Q: The antibody Fv here covers a mixed surface of a phage protein: strands that line up beside exposed loops, with prolines, charged residues and open backbone all within reach. Which target residues make up that surface? The target sequence is: MFLKQSRLKPYPMRRFEKTVTEEGVVKEGYAKEAETVRLELWPASSKLQSEMYGERVNDILNANANKSATIKVKDGVCIDSPTEVTHRVISKKVYTYHQVLELERVRATRGR
The starting antibody, heavy-chain then light-chain, is: VH: QVQLQQSGPGLVKPSGTLSLTCAVSGASISGNYYWSWVRQSPGRGLEWIGGILGESYRNYSPSLKSRVTMSVDQPKNQFSLHLTSVTAADTAVYYCARWESNSAYWGQGTLVTVSS VL: DIQLTQSPSSLSVSVGDRVTITCRASQANFRALAWYQQKPGKAPKLLLYAVDRLQSGVPSRFSGSGSGTDFTLTISSLQPEDFATYYCQHYVFESFFGGGTKVEIK

Structure prediction before any mutation:
């Protein structure tokens, strides 16, 4: 069945991008423009996810999205910052009327 | 140094349109920043009105979205609030703000009174 | 919509007291929670973001904690300049504020 639209909230999203410098170096990053993705989020807590991710499962969120959402694996989502990507899409399963994503928290650099 | 300077009329008639402008100095409005409007009334606390991130992300308070628009004037480095069909319940101090994960900058506040 | 309920609504305290203010969210906000201080006639001032991260220039007597739906602002030893109203905020896809906690001199 279709998702309850009232449970989907509009998060800022940034596209994953690859660029190649004149020297041939691949640079990876997120697009400067934020787009909107509508998601329903909940923590990863299944036995399968715990076995798959181990301790990392605490950094994983599940997300429901409409099938029409254009979000892709590696795209970034702003979940606990209005301007910075805090989570990245690590998996996506597409169903008849919706899709389910796993998002992993990006790690902050130590020594700030 | 980032500064947000508000301007706009402090008195608006019922059913009219509330219009405020926030002039930004010390940063480009087109940068990776979250630009917002918030209001505060004596009987209510702080109430978020809406926010802008970049050119395409816009989100407005569900209770106000039918009456509110926000716009950016990039050449003037300004963003604006328009709230239509105002009533006495819209009387408040209005703030513009720039929000980030690790910082927030606020305008000086503008008292807008809705009265005949 | 996320609703934030602050408690208490006011406190009457003395300089040197430990102050604890709570904020309860009607649903999980993950870590998008900030605390603000506001004095009369002034715009709010950011104290903490991401639950427990101290804003630059804010004294270390301010701290935050919590997870899920329950969050706390603590002032370890109240100073004279800390008499103010404090607000919690959820701040990513939509922004909501708590009703405020006024911290007053006893």
């Amino acid at each position: 069945m279709f998702l309850k639209q009232s449970r989907l909230k509009p998060y800022p999203m940034r596209r994953f991008e690859k660029t190649v410098t004149e020297e041939g170096v691949v640079k990876e990053g997120y697009a400067k423009e934020a787009e909107t993705v509508r998601l329903e989020l909940w923590p990863a807590s299944s036995k399968l996810q715990s076995e798959m991710y181990g301790e990392r499962v605490n950094d994983i969120l599940n997300a429901n999205a409409n099938k029409s959402a254009t979000i892709k694996v590696k795209d970034g989502v702003c979940i606990d910052s209005p301007t910075e990507v805090t989570h990245r899409v690590i998996s996506k399963k597409v169903y008849t009327y919706h899709q389910v994503l796993e998002l992993e928290r990006v790690r902050a650099t130590r020594g700030r | 140094q980032v500064q947000l300077q508000q301007s706009g009329p402090g008195l608006v008639k019922p059913s009219g349109t509330l219009s405020l402008t926030c002039a930004v100095s010390g940063a480009s409005i087109s940068g990776n920043y979250y630009w917002s409007w918030v209001r505060q009334s004596p009987g209510r606390g702080l109430e978020w009105i809406g926010g802008i991130l970049g050119e395409s992300y816009r989100n407005y308070s569900p209770s106000l979205k039918s009456r509110v628009t926000m716009s950016v004037d990039q050449p003037k480095n300004q963003f604006s609030l328009h709230l239509t069909s105002v009533t006495a319940a819209d009387t408040a101090v209005y703030y513009c703000a720039r929000w980030e994960s690790n910082s927030a900058y606020w305008g000086q506040g503008t008292l807008v009174t809705v009265s005949s | 919509d996320i609703q934030l309920t602050q408690s208490p609504s006011s406190l009457s305290v003395s300089v040197g007291d430990r102050v604890t203010i709570t904020c309860r969210a009607s649903q999980a906000n993950f870590r998008a929670l900030a605390w603000y201080q506001q004095k009369p006639g002034k715009a709010p001032k950011l104290l903490l973001y991401a639950v427990d991260r101290l804003q630059s220039g804010v004294p270390s007597r301010f701290s935050g904690s919590g997870s899920g739906t329950d969050f706390t602002l603590t002032i370890s030893s109240l100073q004279p300049e800390d008499f103010a109203t404090y607000y919690c905020q959820h701040y990513v896809f939509e922004s909501f504020f708590g009703g405020g906690t006024k911290v007053e001199i006893k």

A: The strand residues are K9, P10, Y11, P12, R14, E35, T36, W42, P43, C78 and R105. The loops add E33, A34 and I79 through E84. Numbers run sequentially along each chain. Structures and binding effects here are all calculated, not observed in any experiment.

Q: Take that start as the parent. What does the mutant heavy-chain Y34S + E55N + S101K do?

A: In the parent, Y34 rests against target P82, E55 makes a backbone hydrogen bond to target E33 despite their matching charges, and S101 hydrogen-bonds to target S81. The mutant is predicted to diminish binding greatly, and the parent stays. The model finds no reliable placement for the new residues. One likely factor is that serine at 34 has no aromatic ring to lay on P82, but the three mutations can't be separated.

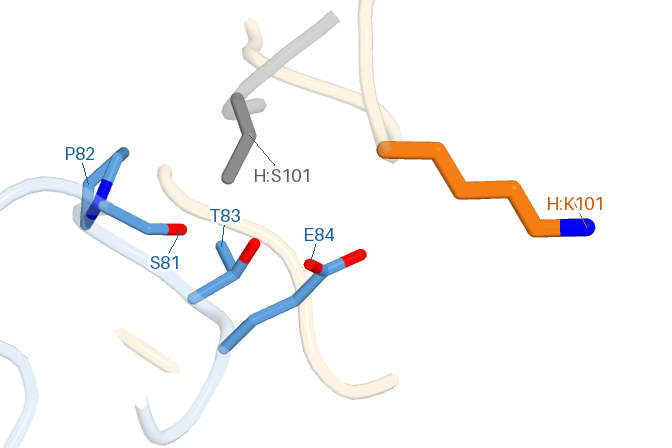
Heavy-chain S101K laid onto the parent's pose, with the old side chain gray, the new one orange and target residues S81, P82, T83 and E84 blue. Only one of the repeated predictions is pictured each time, with dashes for its possible hydrogen bonds; a bond that most other predictions lack is treated as absent in the text.

Q: And heavy-chain N32K + Y57F?

A: N32 hydrogen-bonds to target R14 and to the backbone of target T83. Y57 hydrogen-bonds to the backbone of target P10 and lies against P12 and T36. The predicted effect is negative, so the parent is kept. K32 has only slight contact with T83, while F57 still covers P10, Y11, P12 and T36 without the hydrogen bond. Lysine's positive charge probably sits poorly near R14.

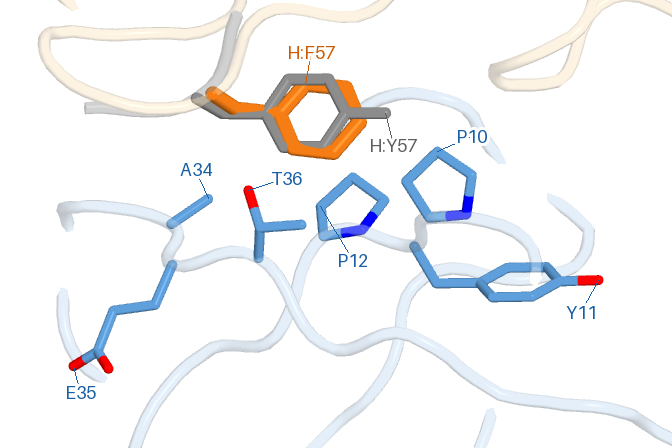
Heavy-chain Y57F beside target residues P10, Y11, P12, A34, E35 and T36.

Q: What if Y57F comes with heavy-chain S56E instead?

A: S56 hydrogen-bonds to the backbone of target A34; Y57 has the contacts just described. This mutant is inferior by the score, and the parent remains. E56 grazes E33 and A34, and F57 again keeps its packing but not its hydrogen bond. Light-chain E94 gains a salt bridge with target K9, which evidently isn't enough. A likely problem is a second acidic side chain beside E33.

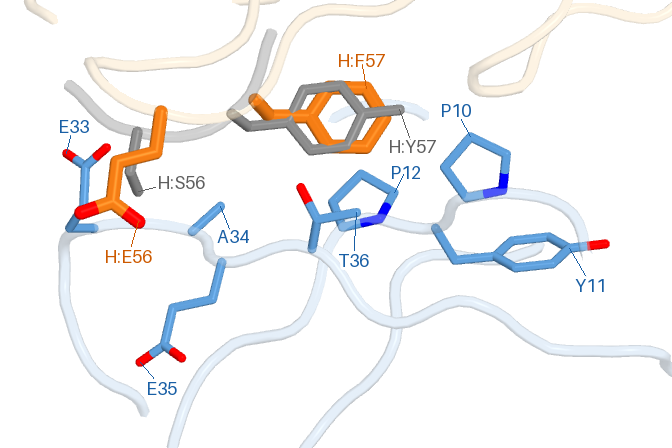
Heavy-chain Y57F and S56E beside target residues P10, Y11, P12, E33, A34, E35 and T36.

Q: Next, heavy-chain Y34Q + light-chain F93K?

A: Y34 covers P82, and light-chain F93 lies over target K9, P10 and Y11. The mutant is predicted to diminish binding by a large margin, leaving the parent in place. Neither new residue can be placed with confidence. Lysine at 93 would bring a positive charge towards K9, a plausible source of repulsion, though Y34Q may share the blame.

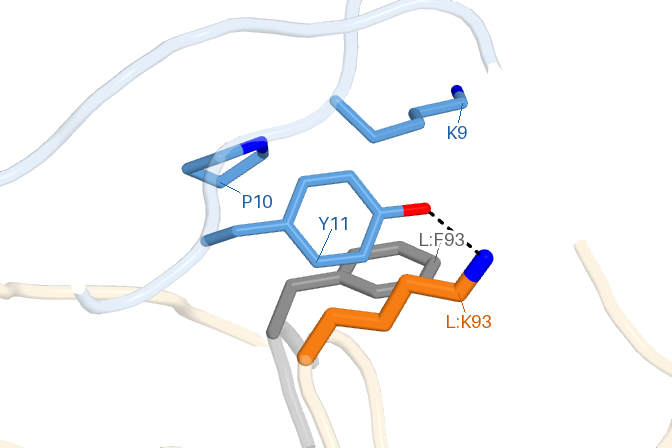
Light-chain F93K beside target residues K9, P10 and Y11.

Q: How about heavy-chain N32R + Y34V?

A: These replace the N32 hydrogen bonds to R14 and T83 and the Y34 contact with P82. By the score the mutant is far inferior, and the parent holds. With no dependable pose, there are no new contacts to read. Arginine facing R14 puts like charges together, which may contribute.

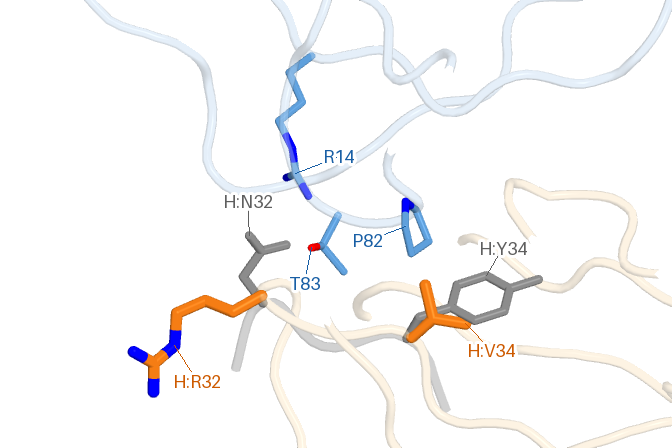
Heavy-chain N32R and Y34V laid onto the parent's pose, with target residues R14, P82 and T83.

Q: And heavy-chain Y34N + light-chain R31I?

A: Y34 sits on P82, while light-chain R31 lies against target D80. The predicted effect is strongly negative; the parent is unchanged. The modelled pose is again too uncertain to interpret. Asparagine is smaller than tyrosine and has no ring, so it probably covers P82 less well, but the pair doesn't show how much R31I matters.

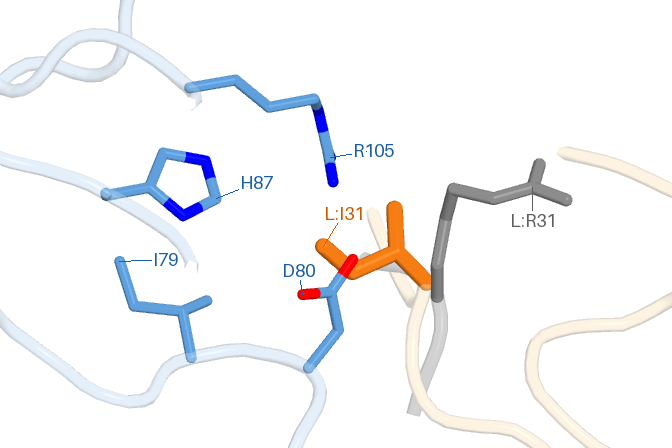
Light-chain R31I laid onto the parent's pose, with target residues I79, D80, H87 and R105.

Q: What about heavy-chain G54R + E55Y with light-chain Y91K?

A: G54 only brushes E33, E55 has its backbone hydrogen bond there, and light-chain Y91 hydrogen-bonds to the backbone of D80 and packs against P82. The mutant is predicted to diminish binding, so the parent stays. The whole pose shifts: R54 lies against target K32, Y55 finds no steady partner, and K91 makes only faint contact with D80, S81 and P82. Two positive charges meeting at R54 and K32 may be part of the cost.

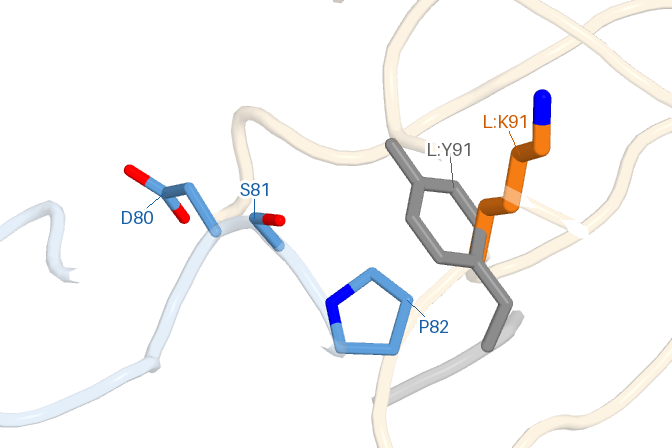
Light-chain Y91K beside target residues D80, S81 and P82.

Q: Then heavy-chain L53S + E55W + S56K?

A: L53 packs on P12 and A34, E55 bonds to E33 through its backbone, and S56 bonds to the backbone of A34. This mutant is much inferior by the score, and the parent is retained. None of the three new residues has a trustworthy position. Serine at 53 offers less greasy surface to P12 and A34, a possible reason among several.

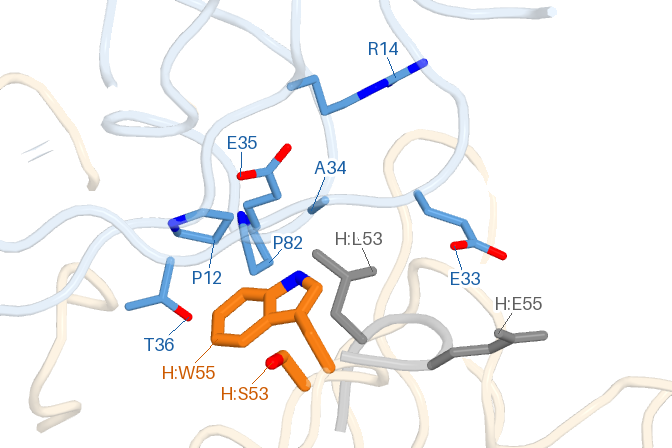
Heavy-chain L53S and E55W beside target residues P12, R14, E33, A34, E35, T36 and P82.

Q: Now heavy-chain N32D + Y57N?

A: N32 bonds to R14 and the T83 backbone; Y57 bonds to the P10 backbone and packs on P12 and T36. The mutant is predicted to boost binding and becomes the new parent. D32 forms a salt bridge with R14, an attraction of opposite charges that probably helps. N57 trades the old contacts for hydrogen bonds to T36 and the backbone of A34. Heavy-chain E100 also gains a bond to T83, while light-chain R31, Y91 and V92 lose some packing.

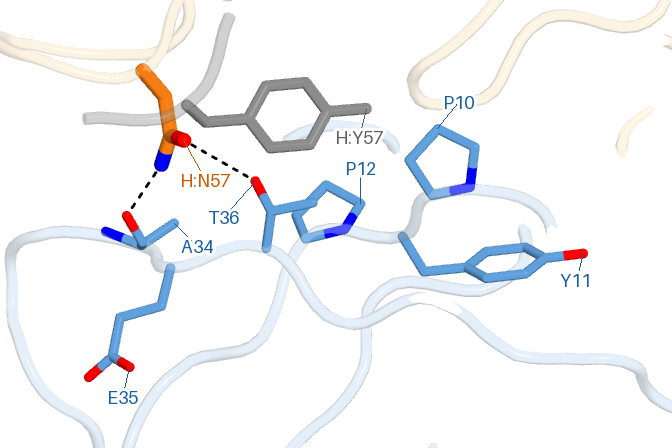
Heavy-chain Y57N beside target residues P10, Y11, P12, A34, E35 and T36.

Q: On that parent, what does heavy-chain E55D + N57F do?

A: E55 now just sits near the like-charged E33, and N57 has its bonds to T36 and the A34 backbone. The predicted effect is negative, and the parent is kept. D55 makes a backbone hydrogen bond to E33 and packs against it, though the charges still match. F57 spreads over P10, Y11, P12 and T36, but phenylalanine's side chain can't replace the lost hydrogen bonds, a likely weakness.

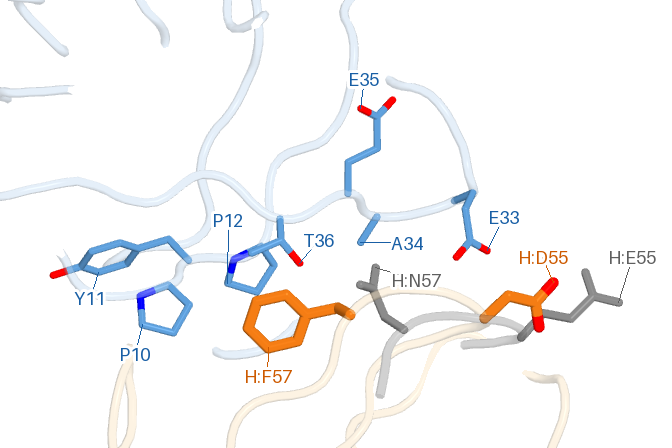
Heavy-chain N57F and E55D beside target residues P10, Y11, P12, E33, A34, E35 and T36.

Q: And heavy-chain N57Y + light-chain F93A?

A: N57 holds the same two hydrogen bonds, and light-chain F93 packs on P10, Y11, P12 and T36. The mutant is superior by the score and takes over as the parent. Y57 bonds to the P10 backbone while covering P10, Y11, P12 and T36; A93 keeps P10 and Y11. Tyrosine combines an aromatic face with a polar hydroxyl, which seems to suit this strand. The gain can't be divided between the two mutations.

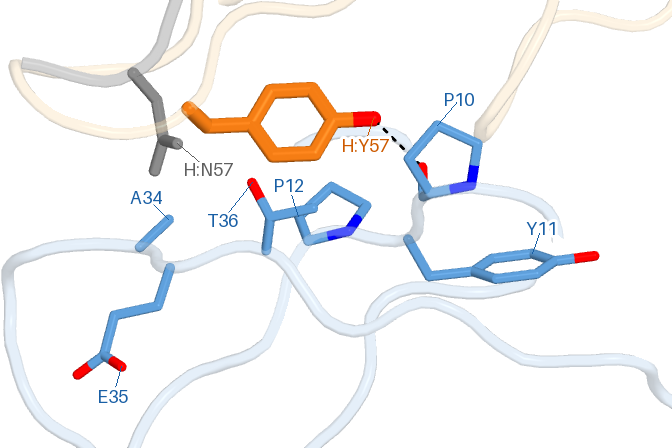
Heavy-chain N57Y beside target residues P10, Y11, P12, A34, E35 and T36.

Q: What follows from light-chain F30Y + A93G?

A: F30 packs among target L41, W42, P43, L61 and I79, and A93 touches P10 and Y11. The mutant is predicted to diminish binding, so the parent stands. Y30 retains a trace of contact with L41, G93 only skims P10 and Y11, and light-chain E94 loses its packing on P10. Tyrosine's added hydroxyl may be a poor match for such greasy surroundings.

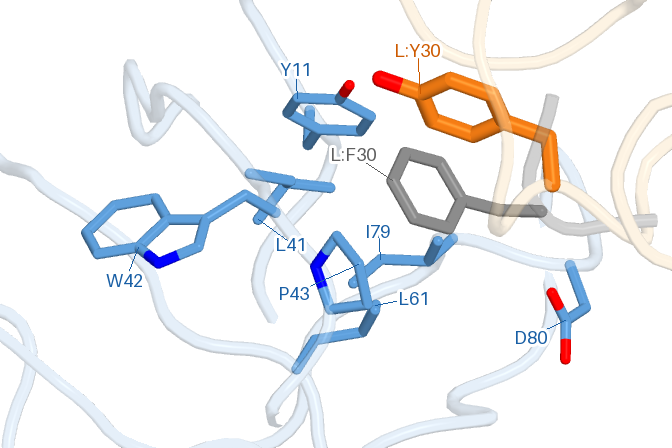
Light-chain F30Y beside target residues Y11, L41, W42, P43, L61, I79 and D80.

Q: Consider heavy-chain Y33S with light-chain A50L + Q55A.

A: Y33 just reaches T83, and neither A50 nor Q55 has a steady target contact. The predicted effect is positive, making this the new parent. S33 still just reaches T83, A55 touches nothing, and L50 now packs on D80. Leucine's larger side chain explains that new contact, but the contacts don't fully account for the gain, nor show which mutation earns it.

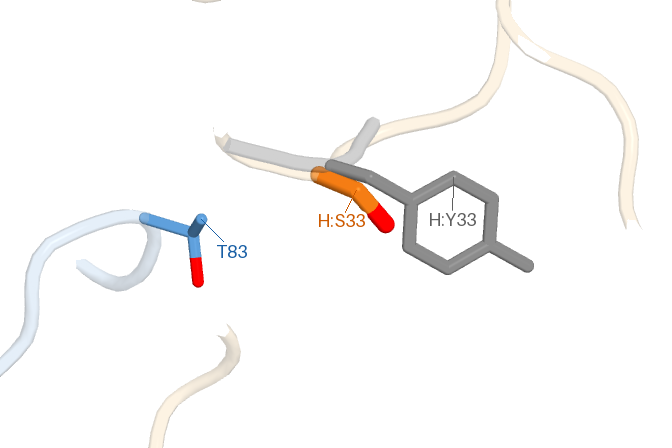
Heavy-chain Y33S beside target residue T83.

Q: From there, heavy-chain D32N + light-chain E94D?

A: In this parent D32 makes only light contact with R14 and T83, its salt bridge no longer apparent. E94 packs on K9 and P10 and forms a salt bridge with K9. Predicted binding is about the same, so the parent is not replaced. N32 hydrogen-bonds to R14, and D94 keeps the K9 salt bridge but not the P10 packing. Both acids carry the negative charge that K9 attracts, which fits the small change.

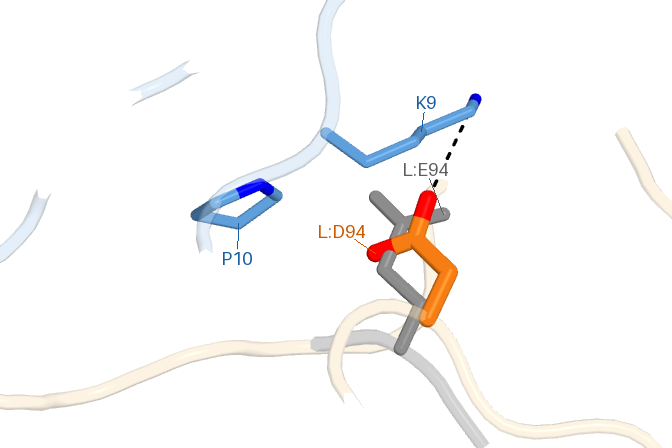
Light-chain E94D beside target residues K9 and P10.

Q: What of heavy-chain Y34W + S56T + E100D?

A: Y34 covers P82. S56 packs on E33 and hydrogen-bonds to it, including through its own backbone; E100 has no steady contact. The mutant is inferior by the score, and the parent carries on. W34 still covers P82 and D100 touches nothing steadily, but T56 swaps its E33 contacts for a bond to the A34 backbone. Threonine's extra bulk may disturb that spot.

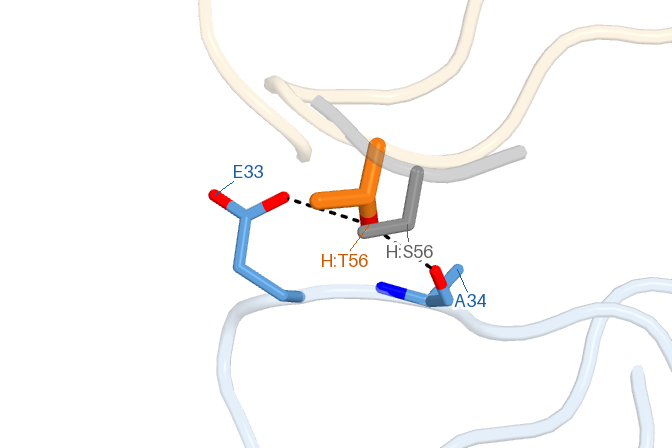
Heavy-chain S56T beside target residues E33 and A34.

Q: And heavy-chain E55P + Y57W?

A: E55 has a backbone hydrogen bond to E33. Y57 bonds to the P10 backbone and packs on P10, Y11, P12, A34 and T36. The mutant is predicted to diminish binding greatly, and the parent remains. P55 packs on E33 without the hydrogen bond, and S56 loses its E33 contacts. W57 covers only P12 and T36; tryptophan is bulkier than tyrosine and lacks its hydroxyl, a likely handicap.

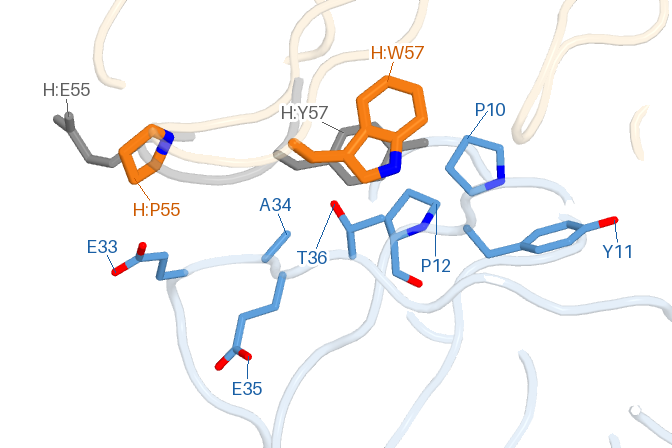
Heavy-chain Y57W and E55P beside target residues P10, Y11, P12, E33, A34, E35 and T36.

Q: Which design is the overall best?

A: It is the mutant that brought in heavy-chain Y33S with light-chain A50L + Q55A, on top of heavy-chain N32D and light-chain F93A. Heavy-chain Y57 is back to the starting residue. It is predicted to bind far better than the start. Its sequence is: VH: QVQLQQSGPGLVKPSGTLSLTCAVSGASISGDSYWSWVRQSPGRGLEWIGGILGESYRNYSPSLKSRVTMSVDQPKNQFSLHLTSVTAADTAVYYCARWESNSAYWGQGTLVTVSS VL: DIQLTQSPSSLSVSVGDRVTITCRASQANFRALAWYQQKPGKAPKLLLYLVDRLASGVPSRFSGSGSGTDFTLTISSLQPEDFATYYCQHYVAESFFGGGTKVEIK

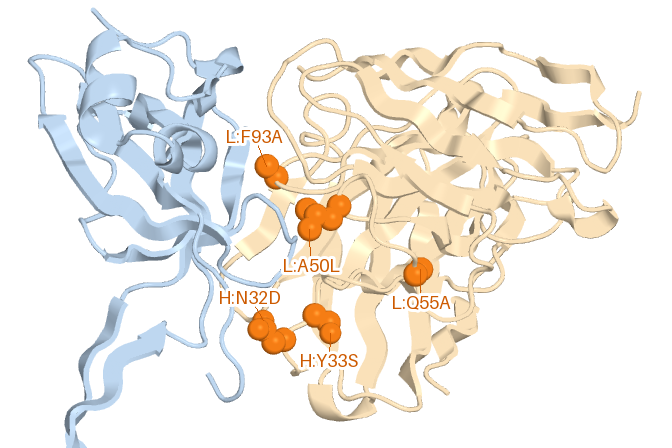
The whole final complex, target pale blue and binder pale orange, with side chains that differ from the start as orange spheres.

Q: So what does this target want from a binder?

A: The predictions favor tyrosine at heavy-chain 57, where it can cover P10 to P12 and T36 and also hydrogen-bond. Phenylalanine and tryptophan appear only in losing mutants; asparagine is workable. At heavy-chain 34, an aromatic residue against P82 looks valuable: serine, glutamine, valine and asparagine all appear in heavy losses, and even tryptophan in a losing one.

Heavy-chain 32, facing R14, favors aspartate or asparagine over lysine or arginine. Heavy-chain L53 is best left greasy beside P12 and A34, and S56 small, since glutamate, lysine and threonine there all accompany losses. E55 is worth keeping despite its closeness to E33, as every replacement tried sits in a losing mutant.

On the light-chain, alanine at 93 fits near K9, P10 and Y11, while lysine and glycine go with losses. An acid at 94 suits K9. Y91 against P82, F30 among greasy residues and L50 by D80 also look worth keeping. Avoid adding positive charge near R14, K9 or K32. Most of these mutations were combined, so each lesson is a lean, not a proof.